# Mutations in a minibinder against a Rhodobacterales kinase-domain protein

The target was the phosphoribulokinase/uridine kinase domain-containing protein from Rhodobacterales.

Target sequence: MSDRILAGLALRAEAGDPEASRLLAQRLAGNPLMRALFGADADRLADHLQGFNALLPVYRAAMADLGLPEPQDAYLFDLILPLTRFFRQRIPAGRAPYLIGLAGGPGAGKTTLSRLLSCCLQAMIAPAPRCLSLSIDDFYRPKEERLRRGFKWRTLPGTHDTERMADVLAALDRPGTGTLTVPRYDLGRDVPRADEVVSGKPDICIFDGAMVGSPLPGYDRLARRLDFLIFLDLPTPLLKRWRFERERKLRAASDGTVGFPEEVMQAFWDEALGPSIANWVAPNAARADLVLSIDAGRRVTAVRQPQLCPTGTHV

Starting binder, the first current lead: MMSIDSFKKYLKYFLDKIKNNKQMSKEYKKQFKNQLKYQAKELKEKNGDIGLDEEEQKFLDSDDF

Predicted structure:
């Protein structure tokens, strides 16, 4: 359904048009993510429609700020809003931040999803929560140090400063209202940026990255601390295509001063990214609370919940 | 710096799962082995004996997989 048709149906349904309401309720009932998160309530349009019409301006502004092409209102209706509504119900009042992990291969759109979900949570929850976005990529060791350690490429296990990750996690959990200092990294130039000082403790932290949820030593502390883990499951050829497109855009925007030439990017894929997806990223889907199968149109085509009891009700 | 306990878990994981993985290239595995060598050297410099068994020490001392 095109974005113009969907937004028009939402306006008509809000105005009481029974055919628009029927079509949107049918869309919700057919949505595998809505079924996974809400079960018998998956087709209850009133709350979903209210959320959609309320969030659409904030969502479209966030899409524009990210430099994304024409707004995809279906992405809000079918994916971002279901997650936003789910976490609104799930996040307890408390002092410790609620930690959402967002994992998947390179090119999966983790950072985009993290930012859109954060914006929508801040708009939907009252009082507005303080949100902190972190990426495992913000914790890269500097290039000189990675080279001393024998790494040719980023992305491999061990290229991140996992000791600092543990320190940040410990700081998130300390009682009180003190500040938090987090690393930031310029991925394009492959250098650390100035650390960010975060005033006060966040209520919600979204921690994205390919290795989020990993049981490997050094990464396992984050995996254990997560309150909820989402895994974006895309076919590897699609991940490769989108990761290469991102590198091309980076080169174009910088007149070639940032980003790998195609031949270097191919070597990076063959020697690191591709093998890491197979060996270190994809196996973590089994550890997620929610696995989203996503196609080339960014639609959720299937949902798995591997952490639910396999035999159902016996416990 | 990785703790001795964490290093030994990682080394065991490499020996058990990565070393014999036929879908990983030699160059891919080499990066992990080089990191393990680097970490072992750092830990030994700070702590002295870190309790490697004969197989572990032989693996780290060689250039083979």
């Amino acid at each position: 359904m095109s974005d113009r048709i969907l937004a028009g149906l939402a306006l008509r349904a809000e105005a009481g048009d029974p055919e628009a309401s029927r079509l949107l309720a049918q869309r919700l009932a057919g949505n595998p993510l809505m079924r996974a998160l809400f079960g018998a309530d998956a087709d209850r349009l009133a709350d979903h429609l209210q959320g959609f019409n309320a969030l659409l301006p904030v969502y479209r502004a966030a899409m524009a700020d990210l430099g994304l092409p024409e707004p995809q209102d279906a992405y809000l209706f079918d994916l971002i809003l279901p997650l936003t509504r789910f976490f609104r119900q799930r996040i307890p009042a408390g002092r410790a931040p609620y930690l959402i992990g967002l994992a998947g291969g390179p090119g999966a759109g983790k950072t985009t999803l993290s930012r859109l979900l954060s914006c929508c949570l801040q708009a939907m929850i009252a009082p507005a929560p303080r949100c902190l976005s972190l990426s495992i990529d913000d914790f890269y060791r500097p290039k000189e140090e990675r080279l001393r350690r024998g790494f040719k490429w980023r992305t491999l296990p061990g290229t991140h400063d996992t000791e600092r990750m543990a320190d940040v996690l410990a700081a998130l959990d300390r009682p009180g209202t003190g500040t938090l200092t987090v690393p930031r990294y310029d991925l394009g130039r492959d250098v650390p940026r100035a650390d960010e000082v975060v005033s006060g403790k966040p209520d919600i932290c979204i921690f994205d990255g390919a290795m989020v949820g990993s049981p490997l030593p050094g990464y396992d502390r984050l995996a254990r601390r997560l309150d909820f883990l989402i895994f974006l499951d895309l076919p590897t050829p699609l991940l490769k295509r989108w990761r290469f497109e991102r590198e091309r855009k980076l080169r174009a925007a910088s007149d070639g001063t940032v980003g790998f030439p195609e031949e270097v990017m191919q070597a990076f894929w063959d020697e690191a990214l591709g093998p890491s997806i197979a060996n270190w990223v994809a196996p973590n889907a089994a550890r997620a609370d929610l696995v989203l199968s996503i196609d080339a149109g960014r639609r959720v085509t299937a949902v798995r919940q591997p952490q639910l009891c396999p035999t159902g009700t016996h416990v | 710096m990785m703790s001795i306990d964490s290093f030994k878990k990682y080394l065991k994981y490499f020996l058990d799962k990565i070393k014999n993985n036929k879908q990983m290239s030699k160059e891919y595995k080499k990066q992990f082995k080089n990191q393990l060598k680097y970490q072992a050297k750092e830990l030994k410099e700070k702590n002295g004996d870190i309790g490697l068994d004969e197989e572990e020490q032989k693996f780290l001392d060689s250039d083979d997989f």

Nothing here was measured in a laboratory: the structures are computed models, and each effect was called from how a structure prediction model scored the interface.

## Trial 1: E27S

The E27S variant of the binder was predicted to keep its affinity, so the current lead stayed unchanged. Glu27, on helix 2, had no steady contact with the target, and neither did the serine. Nearby, Ile18 lost its contact with target Trp280 while Phe14 and Lys17 gained contacts with Trp280 and Asn279. Removing a charge that touched nothing probably cost little.

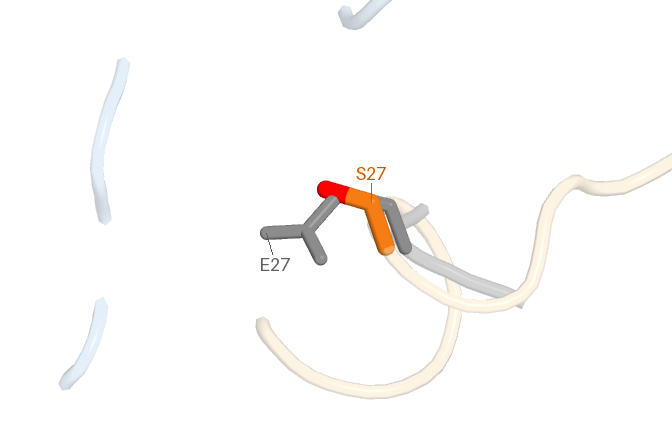
Close-up of E27S, with the old side chain in gray and the new one in orange; no target residue, which would be blue, is close enough to be drawn. In every panel, a dashed line is a polar contact in that particular model; the text follows the consensus of the predictions, so the two can differ.

## Trial 2: Y28K

The helix 2 mutation Y28K in the binder was predicted to weaken binding to the target severely, and it was not carried forward. Tyr28 had rested against target Leu156 and Pro275 and hydrogen bonded to target Ser276 and Trp280. The model could not place Lys28 with confidence. Lysine has no aromatic ring and carries a positive charge, a likely poor match for this partly greasy pocket.

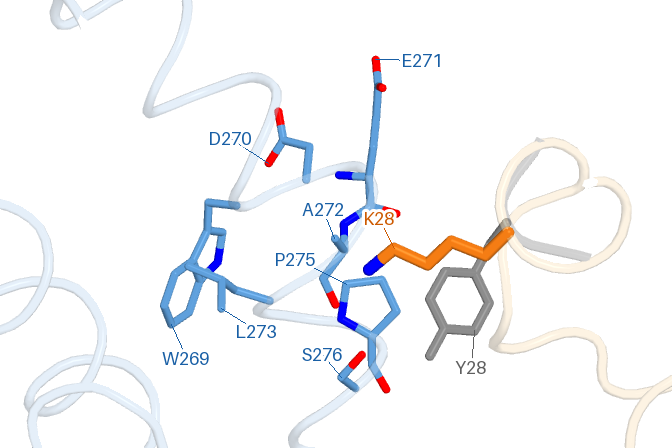
Close-up of Y28K, the variant laid onto the earlier design's pose, with target residues including Glu271, Ala272, Pro275 and Ser276.

## Trial 3: Y10D

Swapped into the current lead, the Y10D change was predicted to impair binding to the target severely, and the lead was kept. Tyr10, on helix 1, had lain against target Leu216 and Pro217, two nonpolar loop residues. Asp10 had no reliable modelled position. A short, negatively charged side chain probably cannot replace an aromatic one on such a surface.

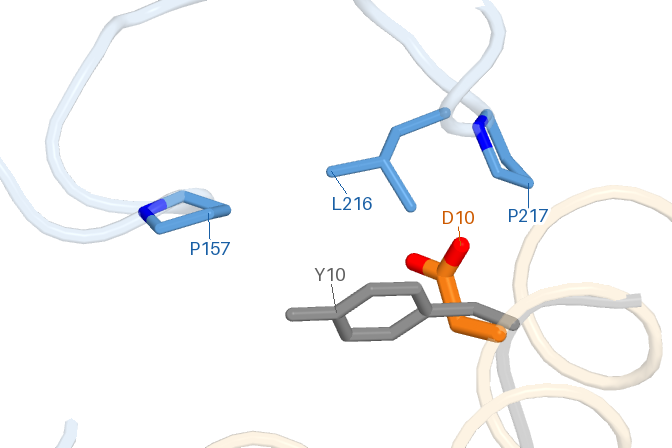
Close-up of Y10D, the variant laid onto the earlier design's pose, with target residues Pro157, Leu216 and Pro217.

## Trial 4: M1L

The M1L variant of the binder was predicted to lose affinity, and the lead stayed as it was. Met1 sits in the loop at the start of the chain, where its backbone hydrogen bonded to target Glu163. The model gave no dependable placement for Leu1. Both side chains are nonpolar and the original contact came from the backbone, so the contacts do not explain why this exchange mattered.

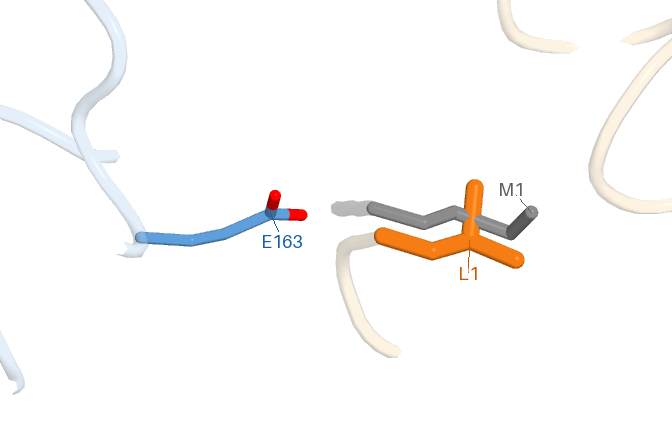
Close-up of M1L, the variant laid onto the earlier design's pose, with target residue Glu163.

## Trial 5: I18L

The helix 1 mutation I18L in the binder was predicted to leave binding to the target as it was, and the lead was retained. Ile18 had touched target Trp280; Leu18 made no steady contact. Tyr13 also let go of Trp280, while Phe14 and Lys17 took up contacts with it. The two side chains are similar in size and polarity, and neighboring residues may have covered the loss.

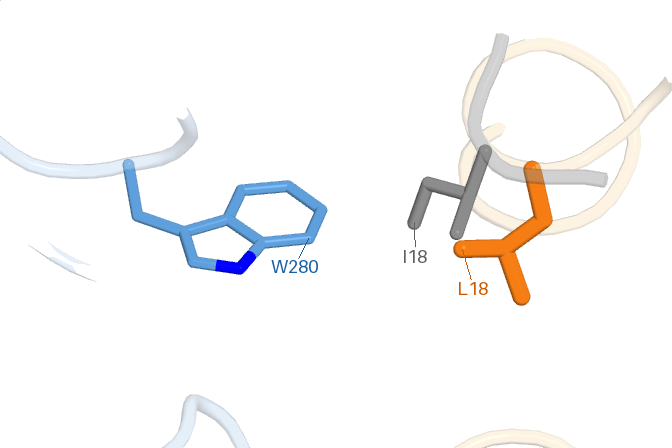
Close-up of I18L, with target residue Trp280.

## Trial 6: M1N

Swapped into the current lead, the M1N change was predicted to impair binding to the target, and it was set aside. The starting point was again Met1, with its backbone hydrogen bond to target Glu163. Asn1, polar where leucine was nonpolar, likewise could not be positioned confidently. Since both kinds of side chain fared worse, polarity alone does not account for the result.

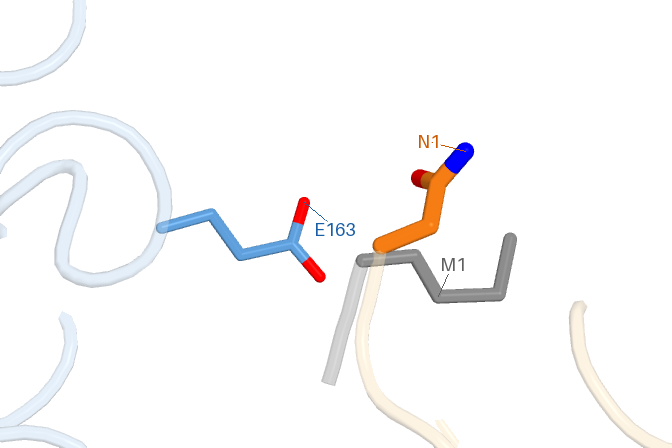
Close-up of M1N, with target residue Glu163.

## Trial 7: M24Q

The M24Q variant of the binder was predicted to keep its affinity, and the lead did not change. Met24, in the loop between the helices, had touched target Asn279 and Trp280. Gln24 instead met Pro275 and hydrogen bonded to Asn279. Elsewhere, hydrogen bonds from Met2, Asn21 and Tyr28 disappeared, while Ser6, Tyr10 and Glu27 gained contacts. Glutamine's polar group may have offset the lost contacts by engaging Asn279.

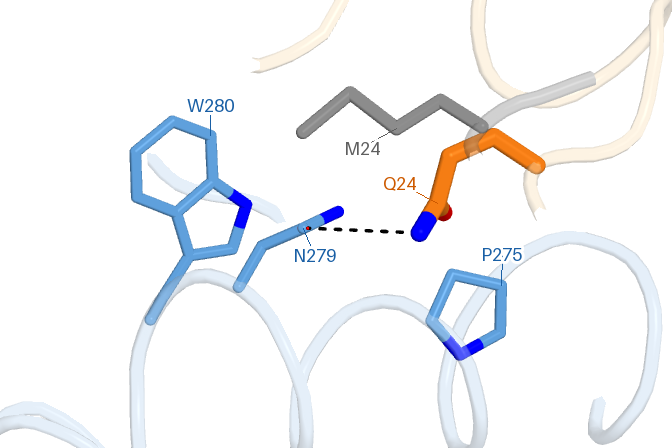
Close-up of M24Q, with target residues Pro275, Asn279 and Trp280.

## Trial 8: Y10W

The helix 1 mutation Y10W in the binder was predicted to leave binding to the target as it was, so Tyr10 stayed in the lead. Trp10 kept the contacts with target Leu216 and Pro217, added Pro157, and hydrogen bonded to the backbone of Pro217. The hydrogen bonds from Met1 to Glu163 and from Asn21 to Asn279 were lost. Another large aromatic side chain evidently suits this nonpolar patch in the model, perhaps with gains and losses balancing.

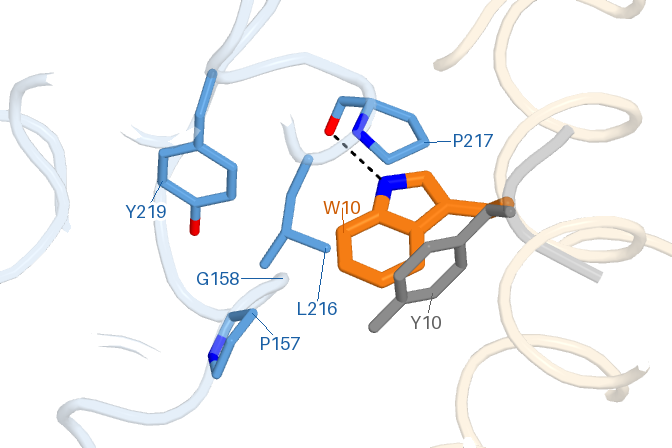
Close-up of Y10W, with target residues Pro157, Gly158, Leu216, Pro217 and Tyr219.

## Trial 9: Q35L

Swapped into the current lead, the Q35L change was predicted to impair binding to the target, and it was not adopted. Gln35, on helix 2, had lain against target Phe151 and shared a backbone-to-backbone hydrogen bond with target Arg149. Leu35 had no confident placement. Leucine is bulky enough to fill space but lacks glutamine's polar end, which may matter beside this loop.

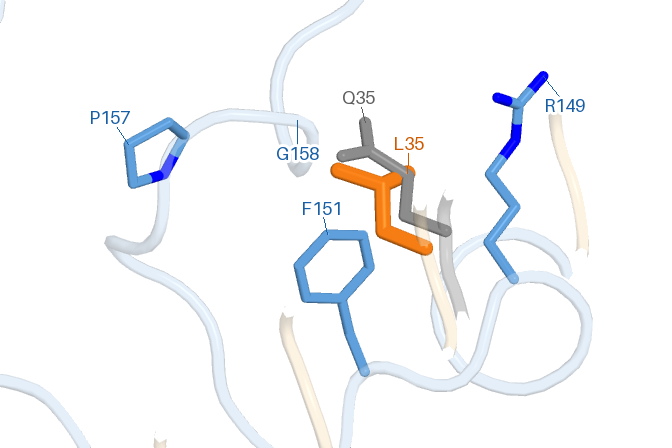
Close-up of Q35L, with target residues Arg149, Phe151, Pro157 and Gly158.

## Trial 10: Y13M

The Y13M variant of the binder was predicted to gain affinity, and it became the current lead. Tyr13, on helix 1, had touched target Leu216 and Trp280; Met13 kept only Leu216. Around it, Lys17 gained Trp280, Glu27 gained Glu271 and Gln31 gained Lys152, while Met2 lost its backbone hydrogen bond to Glu163. Methionine is nonpolar and slimmer than tyrosine, which may have let the neighbors settle closer.

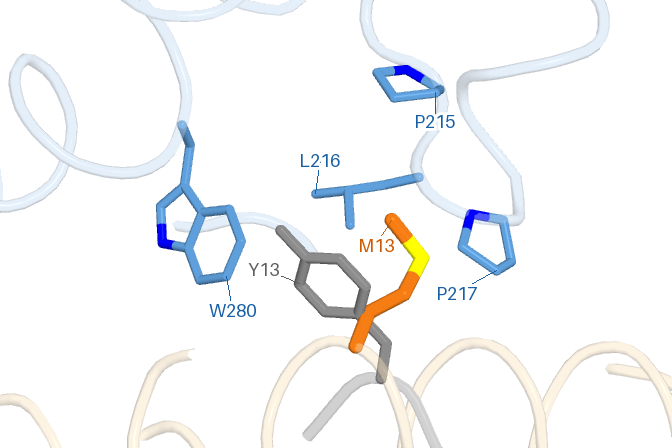
Close-up of Y13M, with target residues Pro215, Leu216, Pro217 and Trp280.

## Trial 11: Y28T

The helix 2 mutation Y28T in the binder was predicted to weaken binding to the target severely, and the Y13M lead was kept. In that lead, Tyr28 touched target Leu156, Glu271, Ala272 and Pro275 and hydrogen bonded to Ser276 and Trp280. Thr28 could not be placed reliably. Threonine has a hydroxyl group, as tyrosine does, but is far smaller and has no ring, so it probably cannot span the same pocket.

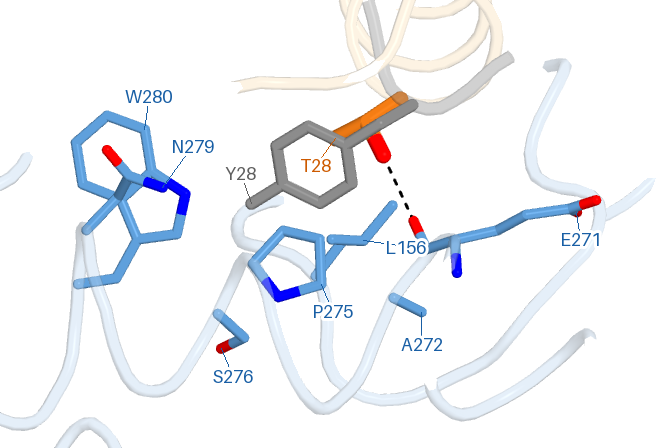
Close-up of Y28T, with target residues including Leu156, Glu271, Pro275, Ser276 and Trp280.

## Trial 12: N21G

Swapped into the current lead, the N21G change was predicted to boost binding to the target strongly, and it was carried forward. Asn21, in the loop after helix 1, had hydrogen bonded to target Asn279. Gly21 had only a marginal contact there, but the backbone of neighboring Lys22 gained a hydrogen bond to the same residue. Glycine is small and flexible, which may have let the loop sit better.

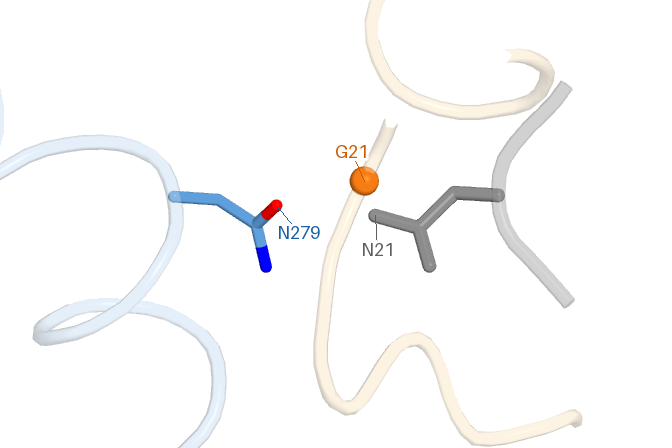
Close-up of N21G, with target residue Asn279.

## Trial 13: Q35T

The Q35T variant of the binder was predicted to lose much of its affinity, and the lead stood. Thr35 still touched target Phe151 and added Gly150, but the backbone hydrogen bond with Arg149 was gone. Gln31 also lost a hydrogen bond to the backbone of Glu271, and Asn34 lost Gly150. Threonine is polar but short; leucine had been longer but nonpolar. Glutamine's combination of reach and polarity may be what counts.

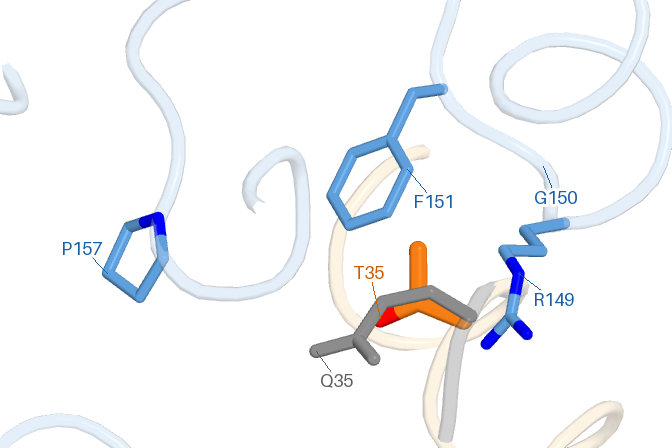
Close-up of Q35T, with target residues Arg149, Gly150, Phe151 and Pro157.

## Trial 14: K17I

The helix 1 mutation K17I in the binder was predicted to weaken binding to the target severely, and it was rejected. Lys17's side chain had hydrogen bonded to the backbone of target Asn279 and lain against Asn279 and Trp280. Ile17 had no trustworthy position in the model. Isoleucine is nonpolar and shorter, so it cannot make that side-chain hydrogen bond, a probable reason for the loss.

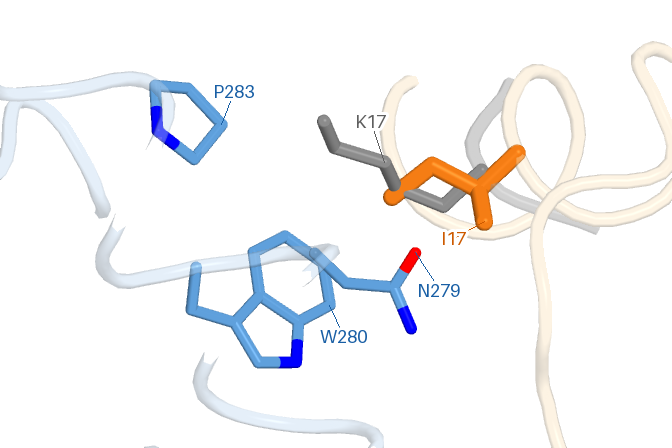
Close-up of K17I, with target residues Asn279, Trp280 and Pro283.

## Trial 15: F32M

Swapped into the current lead, the F32M change was predicted to boost binding to the target, and it was taken up as the new lead. Phe32, on helix 2, had rested against target Pro157 and Trp280. Met32 made only slight contact with Leu156 and Trp280. Meanwhile Met13 gained Pro215 and Phe14 gained Pro157 and Leu216, though Tyr10 lost a hydrogen bond to the backbone of Pro157. The slimmer methionine may have made room for Phe14.

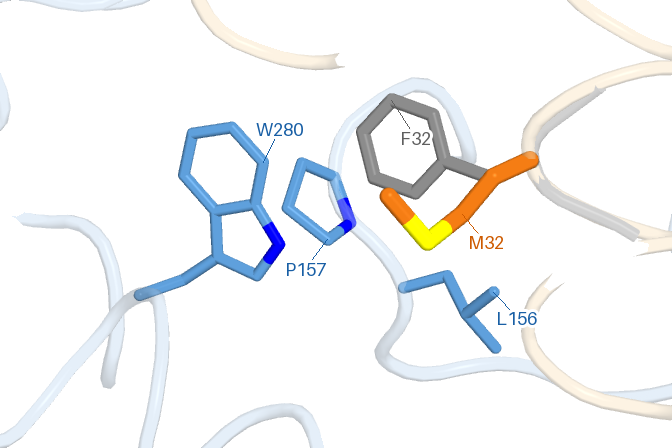
Close-up of F32M, with target residues Leu156, Pro157 and Trp280.

## Trial 16: Y10F

The Y10F variant of the binder was predicted to lose affinity, and Tyr10 remained. Phe10 kept target Leu216 and Pro217 and added Pro157, so its own contacts do not explain the result. Phe14, however, lost Pro157, Leu216 and Trp280, which may have outweighed new contacts from Tyr28, Met32 and Gln35.

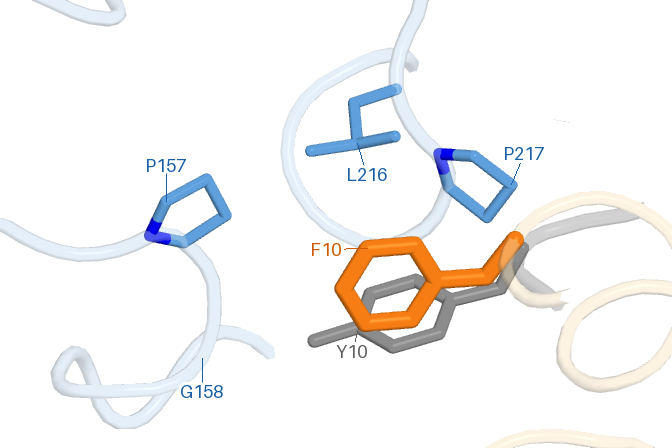
Close-up of Y10F, with target residues Pro157, Gly158, Leu216 and Pro217.

## Trial 17: S25T

The loop mutation S25T in the binder was predicted to leave binding to the target as it was, and the lead was unchanged. Ser25 had only marginal contact with target Asp270 and Glu271. Thr25 hydrogen bonded to the backbone of Asp270, yet this brought no predicted gain. The contacts do not show why.

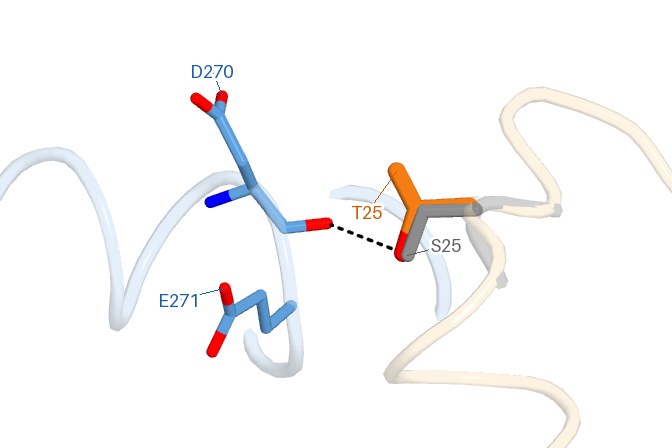
Close-up of S25T, with target residues Asp270 and Glu271.

## The resulting design

The best design was the F32M lead, which combines Y13M, N21G and F32M. It was predicted to bind far better than the starting binder, with a confidently modelled interface.

Final binder sequence: MMSIDSFKKYLKMFLDKIKNGKQMSKEYKKQMKNQLKYQAKELKEKNGDIGLDEEEQKFLDSDDF

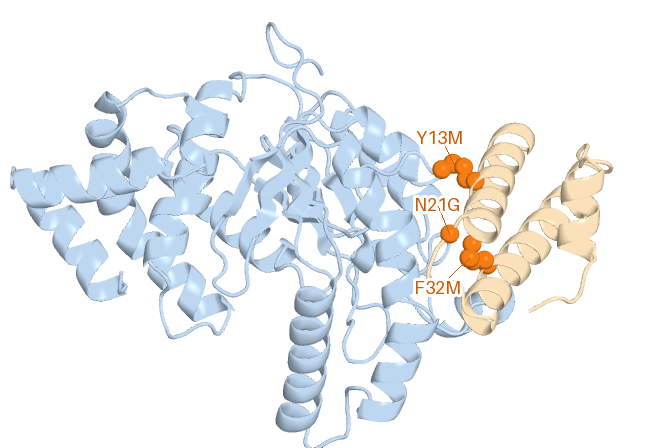
The whole final complex, with the target in pale blue, the binder in pale orange, and the side chains that differ from the start as orange spheres.

## What this target wants from a binder

The predictions favor a large aromatic side chain at position 28, where tyrosine meets Leu156, Ala272 and Pro275 and also hydrogen bonds to Ser276 and Trp280; lysine and threonine both failed badly in the model. Position 10, facing Leu216 and Pro217, also favors an aromatic residue. Tryptophan matched tyrosine in the starting design, phenylalanine was worse in a later one, and aspartate was much worse, so charge is best avoided there.

Position 17 favors lysine, which reaches the Asn279 backbone and Trp280. Position 35 favors glutamine, being sensitive to loss of either polarity or length. At positions 13 and 32, methionine was predicted to serve better than a bulky aromatic, perhaps by giving neighbors such as Lys17 and Phe14 better access. Glycine at position 21 appears to help the loop meet Asn279.

Met1 is best left alone, although the reason is unclear: both replacements were worse, yet Y10W lost the Met1 hydrogen bond without a predicted penalty. Positions 18, 24, 25 and 27 tolerated the single changes tried. More contacts at one residue did not reliably mean stronger predicted binding; what the neighbors gained or lost often mattered to the picture as well.